Biochemist: What surface does this antibody Fv cover on its target, a LuxR family transcriptional regulator from Actinomycetes?

The target sequence: MTTPPTAPLLSRQDLTLLSLIAGGLQLDVVARRLGVSERTLRRRVRRVCDRIGVIAPIEAVVWAVRRGLI

The starting Fv: VH: EVQLLESGGGLVQPGGSLRLSCAVSGISIDDIILNWVRQAPGKGLEWIGIILDAGNINYATWAKGRFTISRDNSKNTVYLQMNSLRAEDTAVYYCARLVGGVPPSSIRNLWGQGTLVTVSS VL: DIQMTQSPSSVSASVGDRVTITCQSSPSSPQILHSWYQQKPGKAPKLLIYEASNLQSGVPSRFSGSGSGTDFTLTISSLQPEDFATYYCGGLYINTAQFTFGGGTKVEIK

This is the structural model for those sequences.
């Protein structure tokens, strides 16, 4: 039996995706750069928004910037 | 309309074990972060641990080793396995969402009703 | 684990009074999600304030939260009879997804 790994609320991947959105990249470009489908990207963005309690992706970007996470 | 319902509490002798359930409705457990919290009679709230929507689990330092969080996606249920129970583990146990706010129609119950665990001979 | 120091442990006040409850996090960090909960006897807690200052839907506007650095406050601007309850602060550390409650503040109405 292995000890479950400890994980942050927002992963490094989550922060990278928010940084790319903050830089103005279109979602298809972000998805391609991350090696995922656009549907997977949109699901990840929605998960981030739900975790921190915001509705729109831009709110999540602002939230992360204000906290020095990106 | 997310709802959380704890069950599995009851009377247990010291040294015994119990498994608590948190049945989740209105959302997949793959899409919500859930916490276990307890409250001894007349005492404050005490955080036990969290299971992230990706399945990762973190515990309070005092809970490691005796308490184990798990989930069963087929039943949309999160569990708290408690072992080597002591009198000080007597409490109401809650499952709860402790992060963020959403429109009221989608989150009617951020906390379950709680289930009482009594550890006594 | 996060340390959450909440004060006072109790307060006795009259209807209409302003009540302020404070909570201090250690370590101090903008990476802590800070919240406030109300609990009435025999009931599960209810979320009042999330992310330090955001009012949860359905919570009366007499409740407000603020915070910077180490200190976070809950203010009830004009205490009402239904506000008799115990209040808890909470903090979720983003980097470890660990949570801690403060010790609680019992608000008694004279």

Structural biologist: It covers a loop from Thr6 to Leu9, a charged helix bearing Arg43, Asp50 and Arg51, and another helix presenting Trp63 and Arg67. Numbering is sequential along each chain; binder residues are marked VH or VL, and unmarked ones are the target's. All structures and binding outcomes here are computed, not measured.

Biochemist: VH Leu52 rests against Ala7, and VH Gly101 grazes Gly53. Do VH p.Leu52Ser and VH p.Gly101Glu make a stronger or weaker candidate?

Structural biologist: Weaker, the prediction suggests, with no reliable binding arrangement. Serine may cover Ala7 poorly, but either replacement could be responsible.

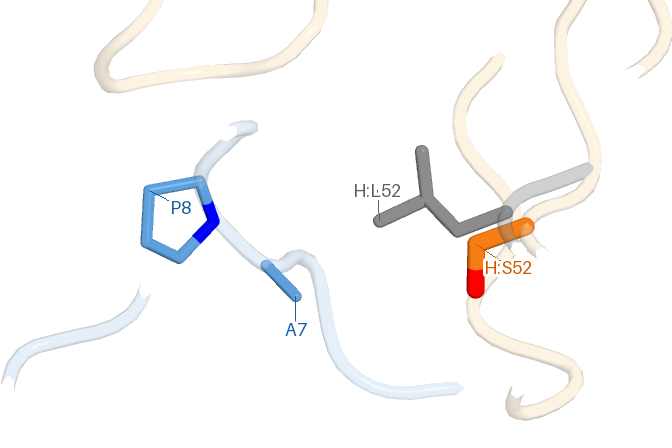
VH p.Leu52Ser near Ala7 and Pro8, overlaid on the earlier pose, with the old side chain gray, the new one orange and target residues blue. Dashes in these pictures mark polar contacts in a single prediction; the text goes by what most predictions agree on, which may be fewer bonds.

Biochemist: VL Leu33 lies against Trp63. Does VL p.Leu33Asp loosen the hold?

Structural biologist: Yes, the predicted hold is reduced, and the placement becomes uncertain. A carboxylate is probably a poor substitute for leucine against an aromatic ring.

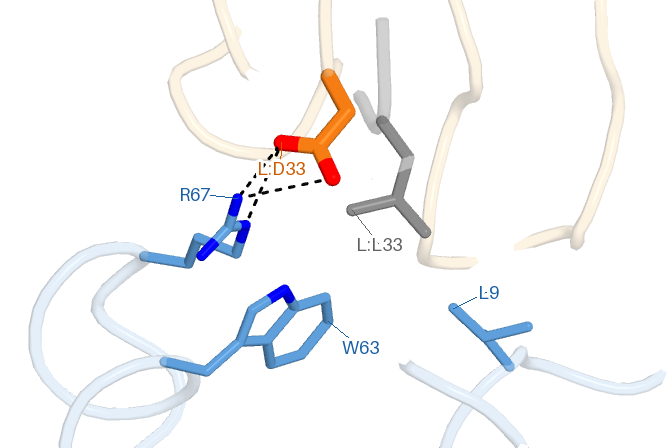
VL p.Leu33Asp with Leu9, Trp63 and Arg67.

Biochemist: VL Ile94 also contacts Trp63 and shares a backbone hydrogen bond with Leu9. Does VL p.Ile94Thr improve affinity?

Structural biologist: No, predicted affinity is poorer, without a dependable pose. Threonine offers the same backbone, so its smaller, more polar side chain is the likely problem.

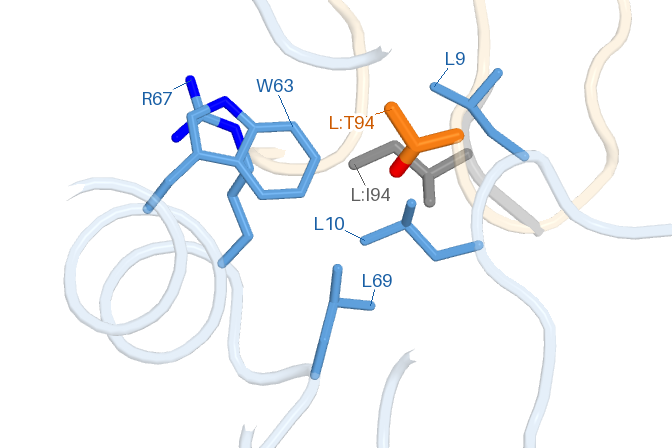
VL p.Ile94Thr with Leu9, Trp63 and neighbouring target residues.

Biochemist: VH Asp31 forms a salt bridge with Arg43, while VH Ile32 has no consistent partner. Which way does binding move with VH p.Asp31Gly and VH p.Ile32Arg?

Structural biologist: Sharply upward in the prediction, making this the incumbent, the design we build on. VH Gly31 only brushes Arg47, but VH Arg32 lies against Asp50 and forms a salt bridge, despite the like charge of nearby Arg46. VH Arg97 trades its bond to Asp50's backbone for a salt bridge, and VH Leu52 gains a backbone hydrogen bond to Arg51. Charge pairing at Asp50 plausibly helps, though neither replacement is isolated.

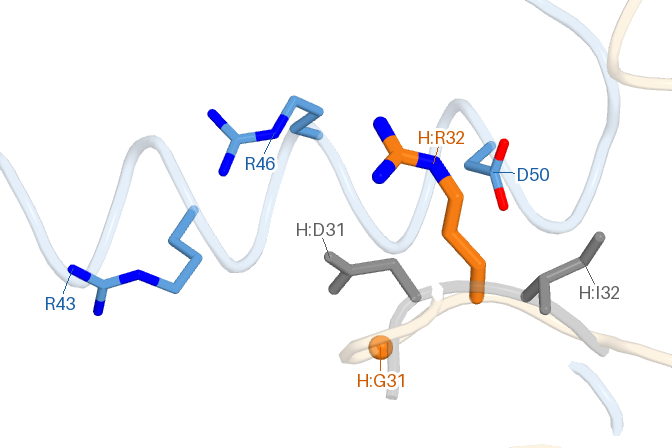
VH p.Asp31Gly and VH p.Ile32Arg with Arg43, Arg46 and Asp50.

Biochemist: VH Ile33 leans on Arg51, and VL Leu92 now just reaches Leu9. Is a candidate with VH p.Ile33Leu and VL p.Leu92Asn stronger or weaker?

Structural biologist: Much weaker, it seems from the prediction, which yields no trustworthy pose. Altered branching beside Arg51 or added polarity beside Leu9 might be responsible.

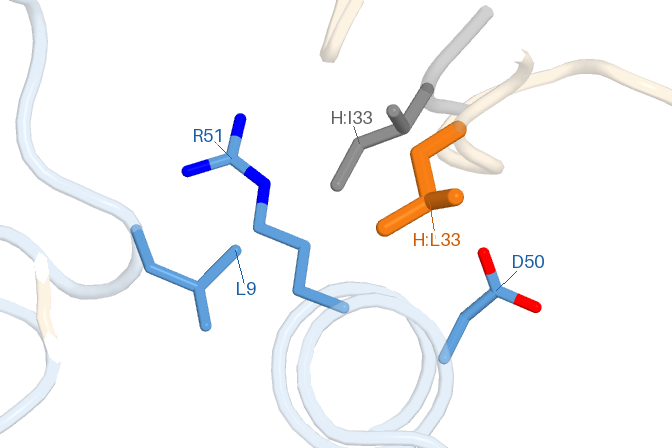
VH p.Ile33Leu with Leu9, Asp50 and Arg51.

Biochemist: VH Leu52 engages Ala7 and Arg51, while VH Pro103 skims Ile55. Do VH p.Leu52Gly and VH p.Pro103Gly reduce the hold?

Structural biologist: Yes, the predicted hold falls greatly, and the docking is unresolved. Two glycines remove nonpolar surface and could make both loops floppier.

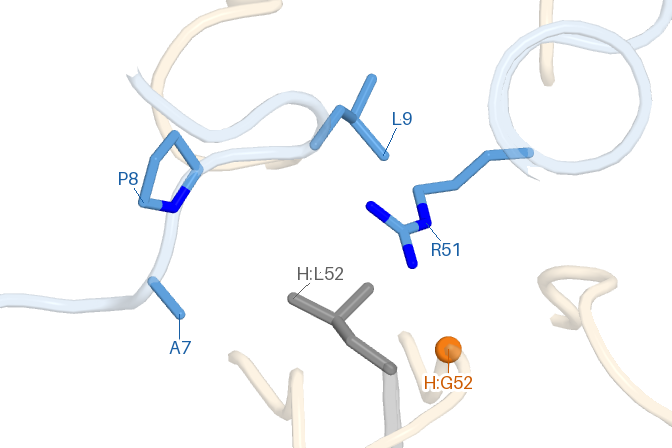
VH p.Leu52Gly with Ala7, Pro8, Leu9 and Arg51.

Biochemist: Does VH p.Leu52Gly alone, at that same contact with Ala7 and Arg51, give better affinity than the incumbent?

Structural biologist: No, far poorer predicted affinity, again without a credible pose. Losing this leucine is enough by itself, probably because it fills space against the target's loop.

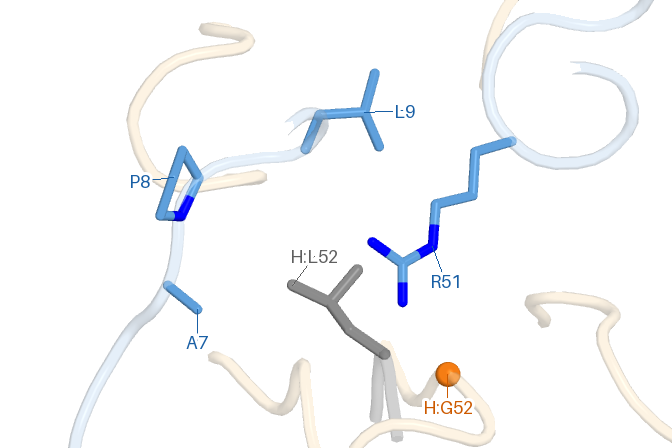
VH p.Leu52Gly alone, beside Ala7, Pro8, Leu9 and Arg51.

Biochemist: VH Val99 lightly touches Asp50 and Arg51, and VH Val102 grazes Gly53. What direction does binding take with VH p.Val99Met and VH p.Val102Ser?

Structural biologist: Upward: predicted binding improves, and both carry forward. VH Met99 reaches Ile52, while VH Ser102 rests on Ile55 and makes a backbone-to-backbone hydrogen bond with Gly53. Longer reach and less crowding may seat this loop better, but the credit cannot be divided.

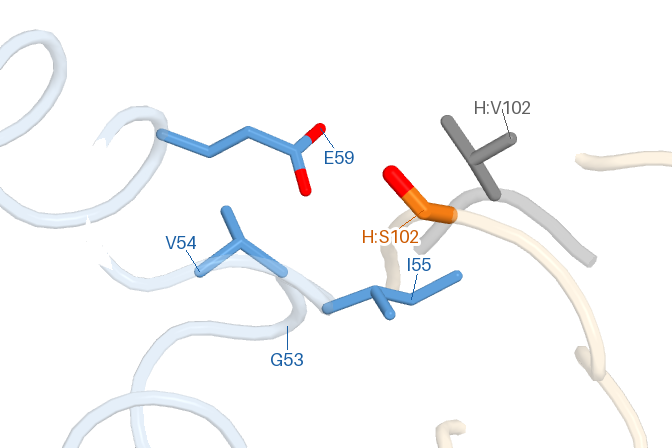
VH p.Val102Ser with Gly53, Val54, Ile55 and Glu59.

Biochemist: VH Gly31 brushes Arg47 and Arg51, and VH Asp53 has a salt bridge with Arg51. Stronger or weaker with VH p.Gly31Ala and VH p.Asp53Gln?

Structural biologist: Far weaker, as predicted, with no settled arrangement. Glutamine lacks the charge for that bridge, and alanine may constrain the loop; either could matter.

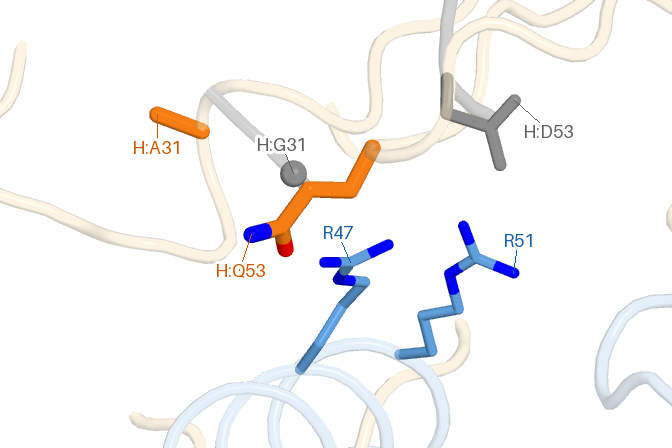
VH p.Gly31Ala and VH p.Asp53Gln near Arg47 and Arg51, overlaid on the earlier pose.

Biochemist: VH Arg108 contacts Gly53 and hydrogen-bonds to Val54's backbone; VL Leu33 lies against Trp63 and Arg67. Do VH p.Arg108Tyr and VL p.Leu33Ile weaken the hold?

Structural biologist: No, the predicted hold is about the same, so the incumbent stays. VH Tyr108 keeps both interactions and adds contact with Asp50, while VL Ile33 keeps Trp63 but loses Arg67. Both may be tolerated, or their effects may cancel.

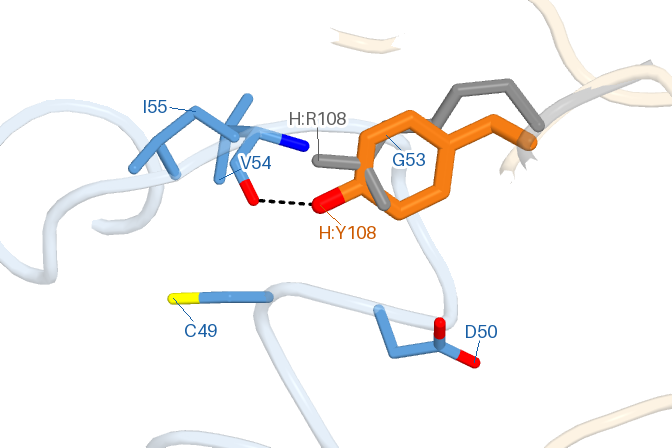
VH p.Arg108Tyr with Asp50, Gly53, Val54 and their neighbours.

Biochemist: VL Leu92 skims Leu9, and VL Ala97 sits against it. Do VL p.Leu92Tyr and VL p.Ala97Thr improve affinity over the incumbent?

Structural biologist: No, predicted affinity is poorer. VL Tyr92 still hardly reaches Leu9. VL Thr97 keeps its contact and adds hydrogen bonds to the backbone of Ala7 and Leu9, but VH Leu52 loses its bond to Arg51. Extra bulk may shift the fit, though the contacts don't clearly explain the decline.

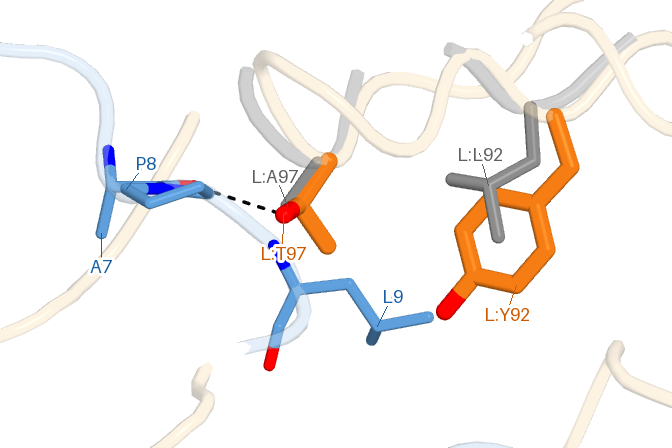
VL p.Leu92Tyr and VL p.Ala97Thr with Ala7, Pro8 and Leu9.

Biochemist: VH Ile33 rests on Arg51. Which way does VH p.Ile33Asp move binding?

Structural biologist: Upward in the prediction, giving a new incumbent. VH Asp33 keeps that contact and adds a salt bridge to Arg51, which apparently outweighs sitting near the negative Asp50. VH Gly31 gains a backbone hydrogen bond to Arg51, and VH Leu52 now presses against that arginine too, although VH Met99 leaves Ile52.

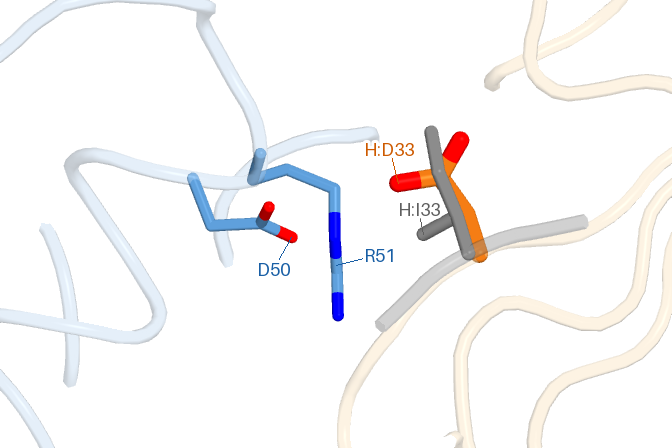
VH p.Ile33Asp with Asp50 and Arg51.

Biochemist: VH Leu52 now spans Ala7 and Arg51, and VL Ala97 touches Leu9. Do VH p.Leu52Arg and VL p.Ala97Val make a stronger or weaker candidate?

Structural biologist: Much weaker, the prediction indicates. VH Arg52 keeps both neighbours and hydrogen-bonds to the backbone of Ala7 and Pro8, but brings positive charge beside Arg51. VL Val97 contacts Pro8 and Leu9, and VH Met99 regains Ile52. Meanwhile, Arg51 loses its hydrogen bonds with the VH backbone and its snug fit against VH Asp33. Repulsion is plausible, although valine may contribute.

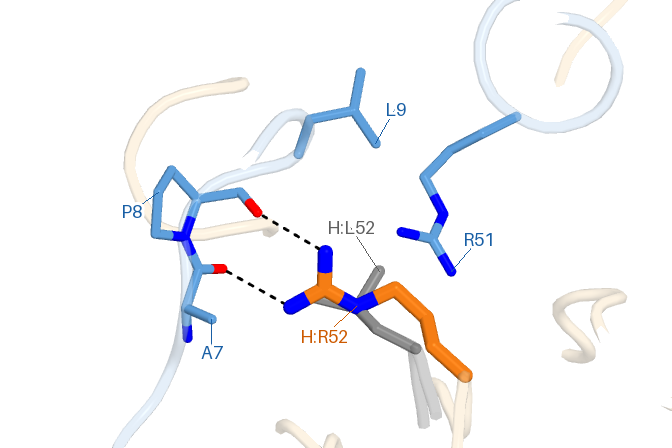
VH p.Leu52Arg with Ala7, Pro8, Leu9 and Arg51.

Biochemist: VL Leu33 still contacts Trp63 and Arg67. Does VL p.Leu33Gly reduce the hold?

Structural biologist: Yes, the predicted hold drops steeply. Glycine makes no lasting contact, and elsewhere VH Asp33 loses Arg51 and VH Ser102 loses its bond to Gly53. Together with the aspartate and isoleucine results, this suggests that nonpolar bulk against Trp63 steadies the wider interface.

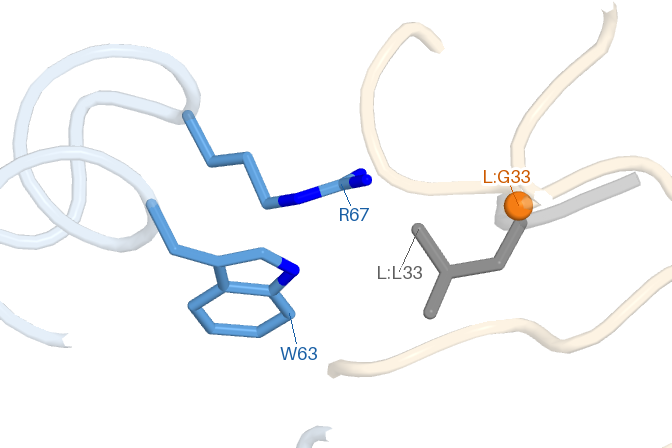
VL p.Leu33Gly with Trp63 and Arg67.

Biochemist: VH Gly31 hydrogen-bonds to Arg51 through its backbone. Does VH p.Gly31Gln give better affinity than the incumbent?

Structural biologist: No, poorer predicted affinity. Glutamine finds no stable partner, and VH Asp33 loses its contact and salt bridge with Arg51, though VH Met99 returns to Ile52. Glycine probably permits a close approach that side chains hinder, consistent with the aspartate and alanine versions.

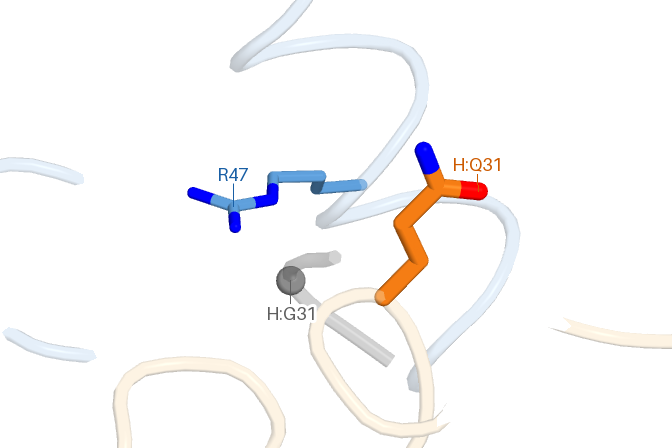
VH p.Gly31Gln with Arg47.

Biochemist: Which design comes out best overall?

Structural biologist: The one carrying VH p.Asp31Gly, p.Ile32Arg, p.Ile33Asp, p.Val99Met and p.Val102Ser, with VL unchanged. It is predicted to bind far better than the start, through a confidently modelled interface.

Its sequence: VH: EVQLLESGGGLVQPGGSLRLSCAVSGISIDGRDLNWVRQAPGKGLEWIGIILDAGNINYATWAKGRFTISRDNSKNTVYLQMNSLRAEDTAVYYCARLMGGSPPSSIRNLWGQGTLVTVSS VL: DIQMTQSPSSVSASVGDRVTITCQSSPSSPQILHSWYQQKPGKAPKLLIYEASNLQSGVPSRFSGSGSGTDFTLTISSLQPEDFATYYCGGLYINTAQFTFGGGTKVEIK

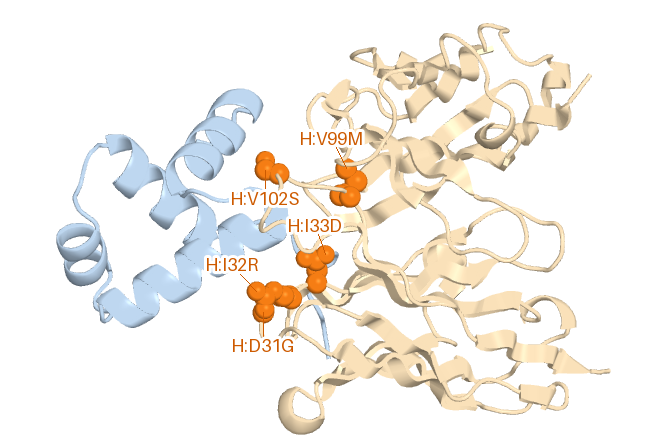
The whole final complex, with the target pale blue, the binder pale orange and side chains that differ from the start as orange spheres.

Biochemist: So what does this target want from a binder?

Structural biologist: The predictions favor complementary charges along the charged helix: VH Asp30 for Arg47, VH Arg32 and VH Arg97 for Asp50, and VH Asp33 for Arg51, with glycine at VH 31. They favor nonpolar bulk at VH Leu52, between Ala7 and Arg51, and at VL Leu33 and VL Ile94 against Trp63, where VL Glu51 adds a hydrogen bond while pairing with Arg67. Backbone hydrogen bonds from VH Ser102 to Gly53 and VL Ile94 to Leu9 complete the fit; VH Met99 arrived with that serine, but its own contribution is unclear.

They argue against stripping those nonpolar side chains, making the Trp63 contacts polar, or enlarging VH Gly31. Less certainly, since these replacements came in pairs, they disfavor positive charge beside Arg51, neutralizing VH Asp53 and enlarging VL Ala97, even when new contacts appear.